# Designing a minibinder against an SDR family oxidoreductase

The target, an SDR family oxidoreductase or possibly one domain of it: MTKAAINSLTRTIAIDFAPQIRCNAICPGFVRIANSEGDRTPDEVEKWIANIAKTYPLKRICSVEEIANVSLFLASDDSSYINGECIIVDGGRFVFDTHEF

The starting binder, 81 residues long: SSDDEEFLFMNIVPFELGPGTSEKEAEKLKKAVRKQFEKGLSKLSKKEREKYSVSIEMHESEDPDDDNATYEMYIIIRKKR

Co-folded model of the target and the binder:
Amino acid sequence: MTKAAINSLTRTIAIDFAPQIRCNAICPGFVRIANSEGDRTPDEVEKWIANIAKTYPLKRICSVEEIANVSLFLASDDSSYINGECIIVDGGRFVFDTHEF
Amino acid sequence: SSDDEEFLFMNIVPFELGPGTSEKEAEKLKKAVRKQFEKGLSKLSKKEREKYSVSIEMHESEDPDDDNATYEMYIIIRKKR
């Protein structure tokens, strides 16, 4: 499913099932798997991550903990008036790609 | 009306994993996310923590022309009252 389709679904659920259900989406950048190495060597993984990280303003990719923390916030009463939002959690990569003078 | 209110909250998280990522590695990600949710919930009292139920579903999307696996992670959180 594309990001646009996910955003549309999120808004539809948020509207159609209110007020009992809030629905929001998190649109992350590339996420690091903290405890997984798979069949790759550590050097292969780090080189690949370093290449991806260069494309991010924060010069690193997102962690699982960072995504989980945003998800917990969206599930908590601290975000009770946030509904139907598609929250970009990409360290500014989307804005960086579209930045113009 | 019912005194038991249920908040269903869905996080839809599209993300990419690197080339050669196995289903086993995707399952490790799911477990890591669940562990972080449990860690966050542990900051609450036991009574409050017991109001929450967290369900995580993973859906894989493969493009034959792309070596990267794309996943959609659905995090469903239910809260009593």

The site centers on a target strand running from I21 to C27, flanked by helices bearing I6 and L9, and V64, S71 and A75. The binder lays its first strand alongside, with further contacts from its helix and third strand.

Every structure and binding effect described here is computed, not measured. Each variant is made from the best design so far and compared with it, and all mutations are in the binder.

## The first strand beside target Q20 to N24

What do F9W and E16H do together? Binder F9 rests against target R22, C23, N24, L74 and A75, while E16 grazes target F30 and V31.

Result: The ranking is essentially unchanged, and neither mutation is kept. W9 contacts only target R22 and A75, and H16 meets target F30. The larger ring at position 9 appears to add little.

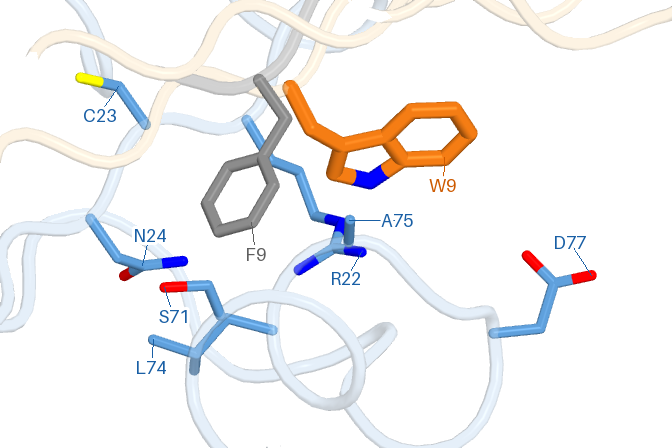
F9W near target R22, L74 and A75, with the old side chain gray, the new one orange and target residues blue. In every panel, a dashed line is a polar contact in that particular model; the text follows the consensus of the predictions, so the two can differ.

How does M10I fare? Binder M10 lies against target C23.

Result: M10I is predicted to strengthen binding and is kept. I10 packs against target I21 and C23 and forms backbone hydrogen bonds with target R22 and N24. Branched isoleucine suits strands, so it probably steadies the pairing while covering more nonpolar surface.

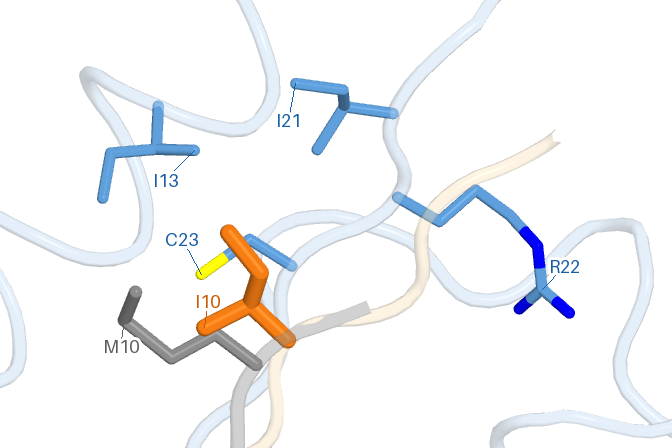
M10I beside target I13, I21 and C23.

What follows from F7T with F9E? Binder F7 leans on target Q20, and F9 now on target R22 and A75.

Result: The pair ranks lower and is dropped. E9 forms a salt bridge with target R22, but T7 hardly reaches target Q20, and several packing contacts elsewhere disappear. The new charge pair may not repay the loss of the aromatic rings.

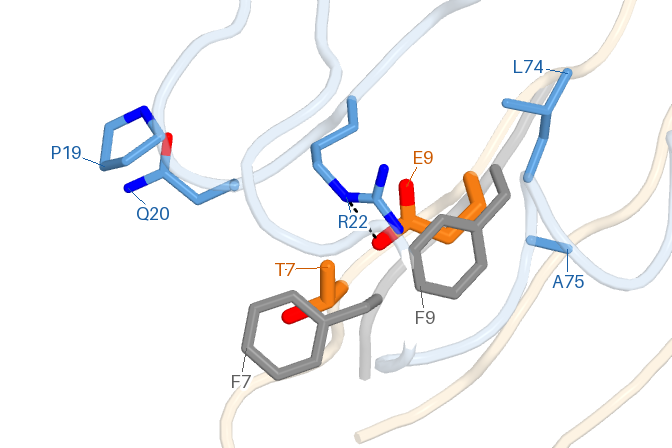
F7T and F9E near target Q20, R22 and A75.

What about F9I alone, replacing the ring that touches target R22 and A75?

Result: The calculation disfavors it, so F9 stays. I9 only brushes target R22 and N24, the binder shifts, and its L8 loses backbone bonds to target Q20 and R22. Isoleucine's branched shape may fit poorly here, nonpolar though it is.

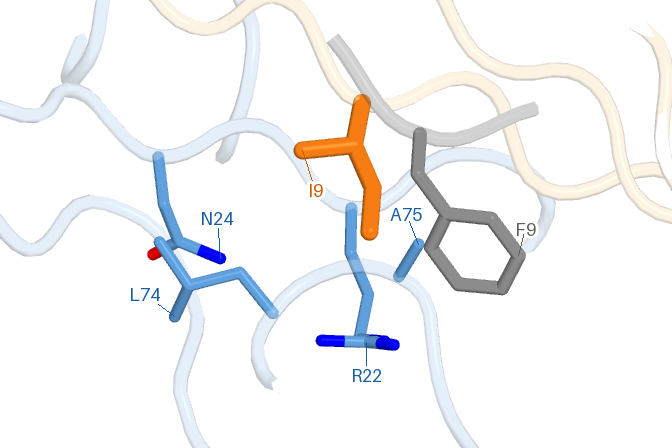
F9I among target R22, N24, L74 and A75.

How does F7E affect the design, given that binder F7 rests on target Q20?

Result: Predicted binding is about the same, and F7 is retained. E7 sits near the like charge of target D77 without evident cost, suggesting that the ring contributes little.

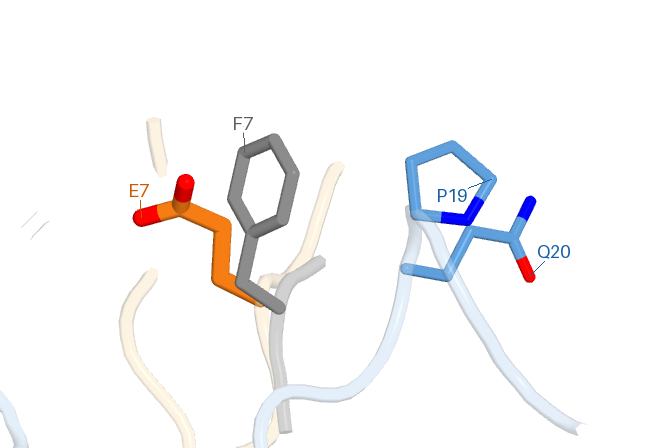
F7E beside target P19 and Q20.

And F7D with E60P? Binder F7 touches target Q20, while E60, in the second strand, has no lasting target contact.

Result: The calculation shows no real preference, and neither is adopted. D7 skims target Q20 and P60 makes no steady contact. Position 7 again looks tolerant.

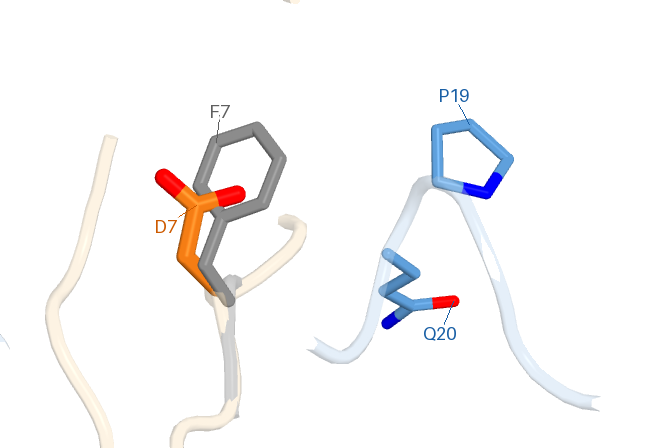
F7D next to target P19 and Q20.

## The helix and the middle of the first strand

What does G40P do in the binder's helix, where G40 just reaches target L72?

Result: It is predicted to weaken binding and is set aside. P40 contacts target A68, N69 and L72, but the binder moves and its first strand loses a backbone bond to target Q20. Proline cannot donate a helical hydrogen bond and may distort the helix.

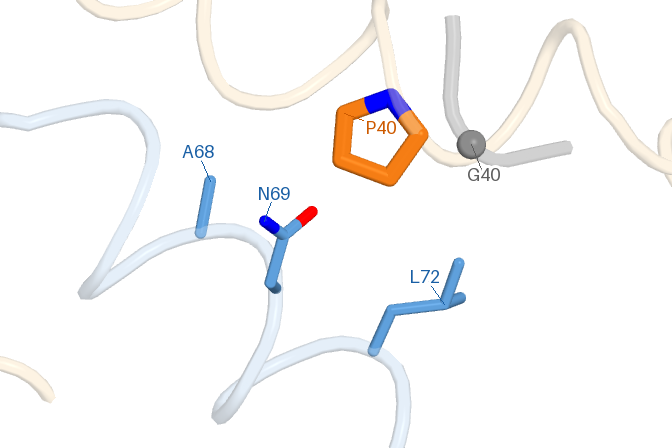
G40P facing target A68, N69 and L72.

How do N11K and P14G fare? Binder N11 hydrogen-bonds to target S71 and touches target I26 and L74. P14 sits against target I6 and C27.

Result: This variant ranks far lower and is discarded. The calculation cannot place it reliably, so its contacts are unknown. Lysine might fit badly in a snug polar site, and glycine might loosen the strand, but the two effects cannot be separated.

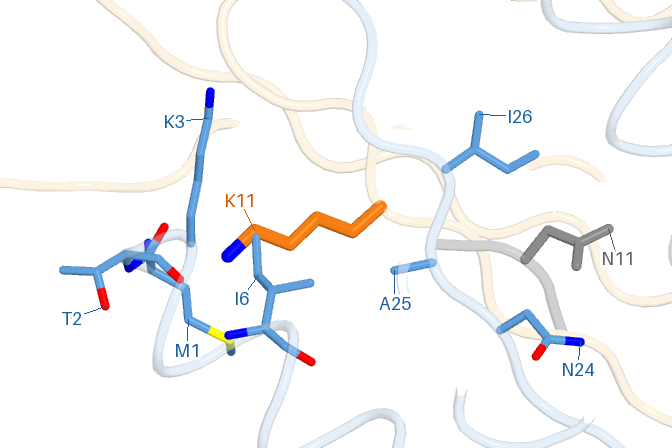
N11K near target N24, A25 and I26, with the variant laid onto the earlier design's pose.

What comes of V13P with K28R? Binder V13 nestles against target I26, P28 and I67, while K28 grazes target A34, S36 and E37.

Result: The pair is disfavored and left behind. R28 meets target A34, but P13 has no steady target contact and the binder shifts. A likely explanation is that proline disrupts the strand and gives up valine's nonpolar packing.

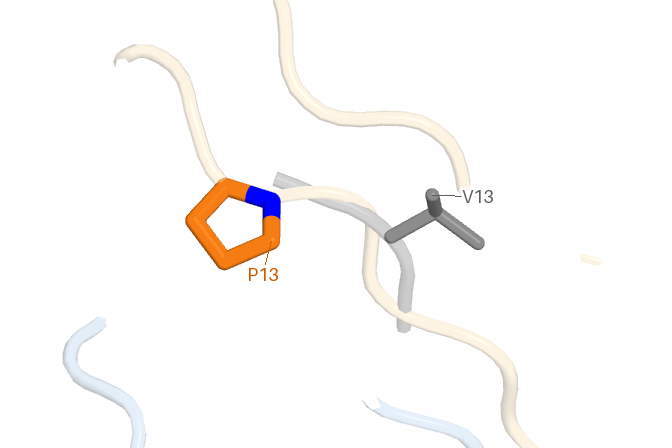
V13P, with the old binder laid onto the new pose and no target residue close enough to draw.

What happens with I10V and K79S? Binder I10 packs against target I21 and C23, and K79, in the third strand, forms a salt bridge with target D77.

Result: Predicted binding weakens, so both are dropped. V10 keeps its backbone bonds but no longer reaches target I21, and S79 loses the salt bridge. Either loss could be responsible.

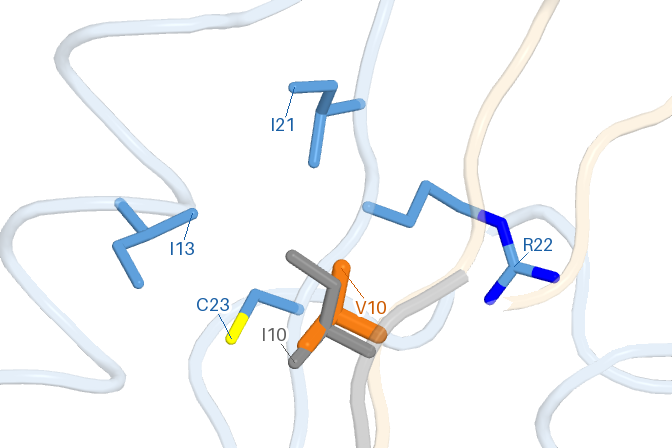
I10V beside target I13, I21 and C23.

How does F9N with N11Q compare? Binder F9 touches target R22 and A75, while N11 hydrogen-bonds to target S71 and contacts target I26 and L74.

Result: The variant ranks higher, and both mutations carry forward. N9 hydrogen-bonds to the backbone of target L74, Q11 preserves the bonds to target S71, and binder F37 gains contact with target A75. Neutral amides seem to suit the polar groups at this helix end, though neither mutation can be credited alone.

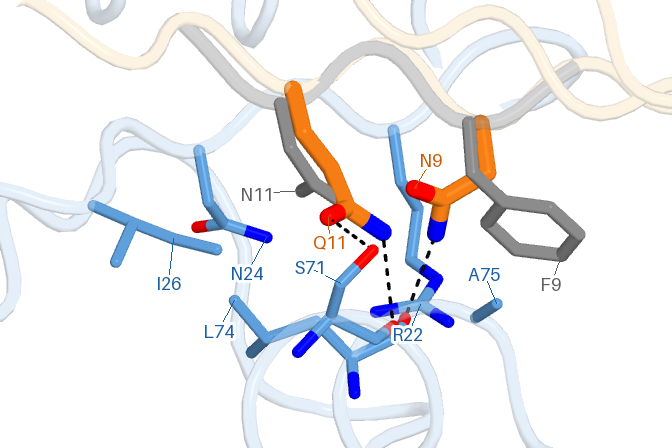
F9N and N11Q near target S71, L74 and A75.

## The first strand and its surroundings

What is the effect of E6K with P19E? Binder E6 makes a hydrogen bond involving the backbone to target Q20, and P19, in a loop, has no stable target contact.

Result: The calculation strongly disfavors the pair, which is not kept. K6 only grazes target Q20, E19 finds no partner, and binder F7 also loses target Q20. These modest changes do not explain so large a fall.

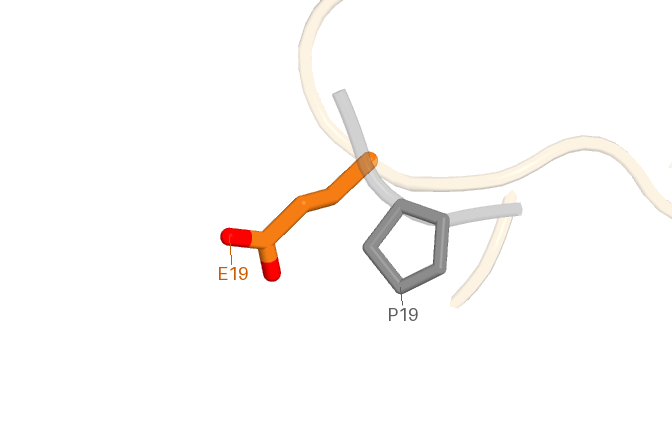
P19E, with no target residue close enough to draw.

What do I10E, A32G and S61R do together? Binder I10 packs against target I21 and C23, A32 against target V64, and S61 lightly touches target M1.

Result: The variant ranks lower and is discarded. G32 and R61 lack steady contacts, and E10 pairs its backbone with target N24 and I26 instead of R22 and N24. The strand has slipped, perhaps because a charge is unwelcome on the nonpolar patch, although the other mutations may contribute.

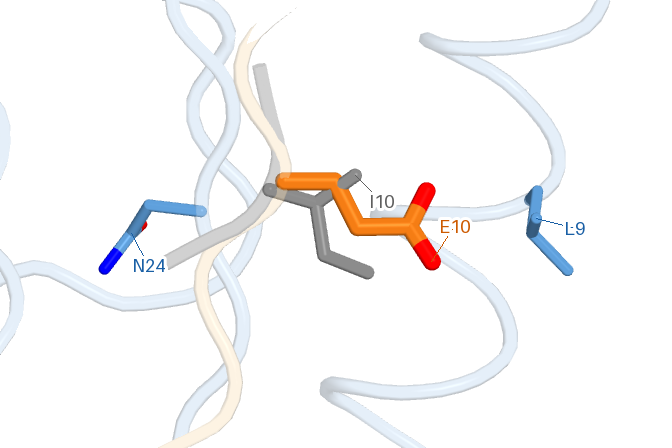
I10E near target L9 and N24, with the old binder laid onto the new pose.

How about L8M, I10M and Q11N? Binder L8 and I10 pair with the target strand and both touch target I21, while Q11 hydrogen-bonds to target S71.

Result: The combination is predicted to weaken binding and is not adopted. The hydrogen bonds survive and M8 still touches target I21, but M10 does not. This agrees with the earlier preference for isoleucine at position 10, without isolating it.

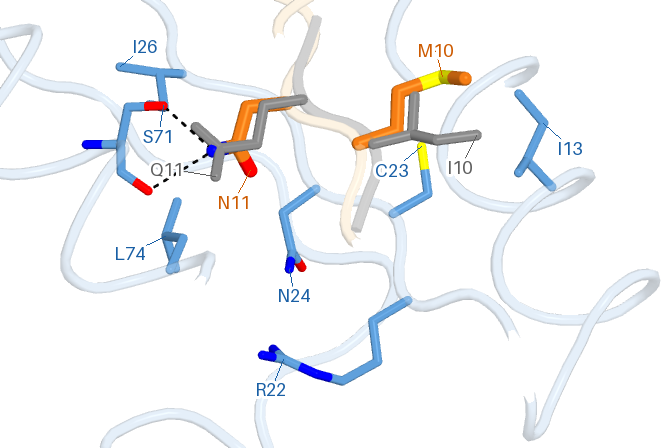
I10M and Q11N near target C23, S71 and L74.

## The third strand and the helix

What follows from K28R with I77R? Binder K28 now brushes target I33 and N35, and I77 rests on target A75.

Result: Predicted binding weakens sharply, and both are dropped. R28 remains peripheral. R77 adds a hydrogen bond to the backbone of target A75, but binder K79 loses its salt bridge with target D77. A bulky positive neighbor may disturb K79, though K28R appears in another lower-ranked variant and cannot be cleared.

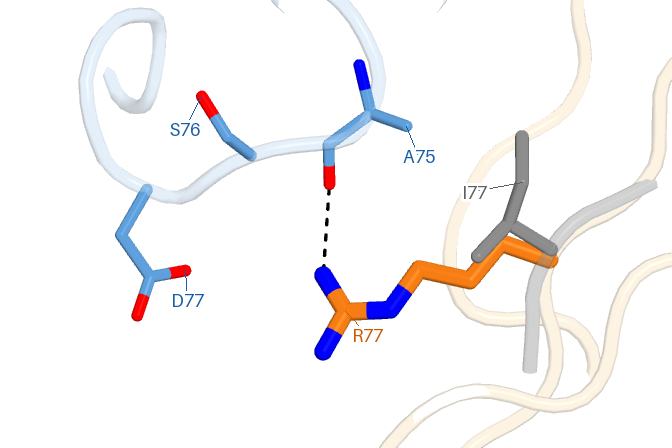
I77R beside target A75, S76 and D77.

What does E72K do, where binder E72 makes only light contact with target M1 and I6?

Result: It ranks much lower, so E72 stays. K72 touches the same residues just as lightly, leaving the contacts uninformative. The charge reversal may be unfavorable near the target's amino terminus and K3, or within the binder itself.

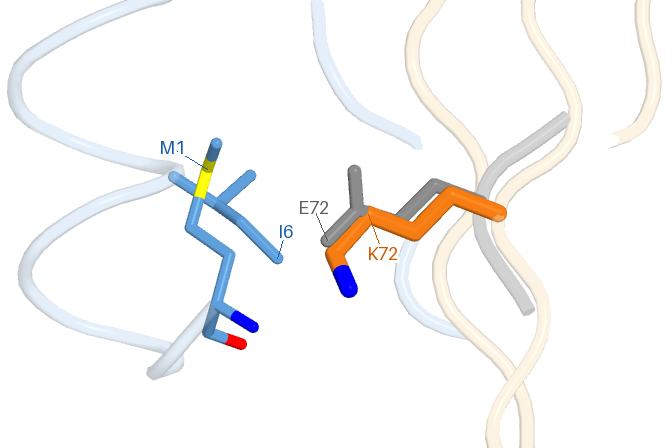
E72K near target M1 and I6.

## The first strand toward target P28, and the adjoining loop

How do P14L, F15L and Q36E fare? Binder P14 touches target I6 and C27, F15 grazes target P28, and Q36 lies against target E65 and A68.

Result: The calculation favors the trio, and all are kept. L14 packs against target K3 and I6 and forms a backbone hydrogen bond with target I26. L15 skims target P28 and V31, while E36 contacts target V64 and E65 despite the latter's like charge. Replacing proline frees a backbone NH, which plausibly extends the strand pairing, but the gain belongs to the set.

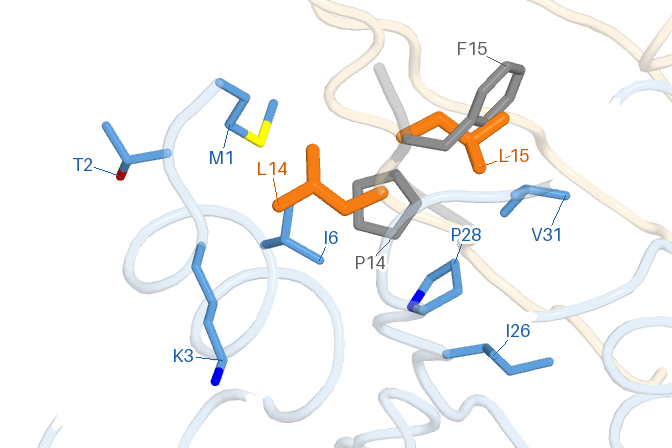
P14L and F15L near target K3, I6, I26, P28 and V31.

What do L8I and G18M do? Binder L8 pairs with target Q20 and R22 and touches target I21. G18, in the loop, has no steady contact.

Result: Together they are predicted to strengthen binding, and both are retained. I8 keeps the contacts of leucine, while M18 reaches target R40, V45 and W48. Binder L15 settles onto target P28 and V31, and binder E16 gains a backbone bond to target G29. Methionine may anchor the loop on a largely nonpolar patch, though L8I could also help.

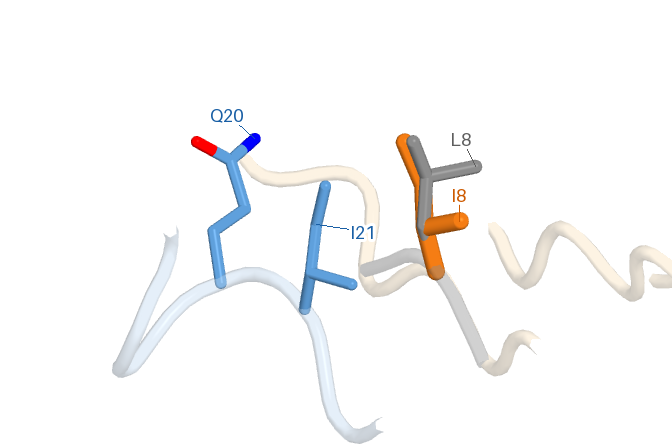
L8I beside target Q20 and I21.

## What this target wants from a binder

The best design overall carries L8I, F9N, M10I, N11Q, P14L, F15L, G18M and Q36E. It ranks far above the start, with a confidently predicted interface.

Its sequence: SSDDEEFINIQIVLLELMPGTSEKEAEKLKKAVRKEFEKGLSKLSKKEREKYSVSIEMHESEDPDDDNATYEMYIIIRKKR

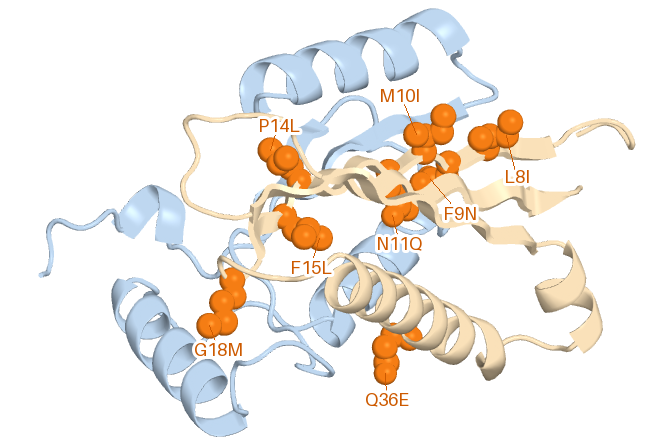
The final complex, with the target pale blue, the binder pale orange and side chains that differ from the start as orange spheres.

The predictions favor a long binder strand whose positions 8, 10, 12, 14 and 16 pair with the target backbone between Q20 and V31. Nonpolar side chains suit binder positions 8, 10 and 12 to 15, with isoleucine at 10 the most directly supported choice. Neutral amides at 9 and 11 are favored as a pair, bonding to target L74 and S71. Methionine at 18, introduced with L8I, extends the interface to target V45 and W48. The binder's helix covers target V64 and L72 with nonpolar residues, while position 7 tolerates acidic replacements.

The calculations argue against isoleucine at binder position 9, proline at 40 and lysine in place of E72. With less certainty, because the mutations come in groups, they also discourage proline at 13, charges at 9 to 11, glycine at 14, arginine at 77, and E6K combined with P19E. A new salt bridge or extra contact is not enough, and the favored designs keep the paired strands in register.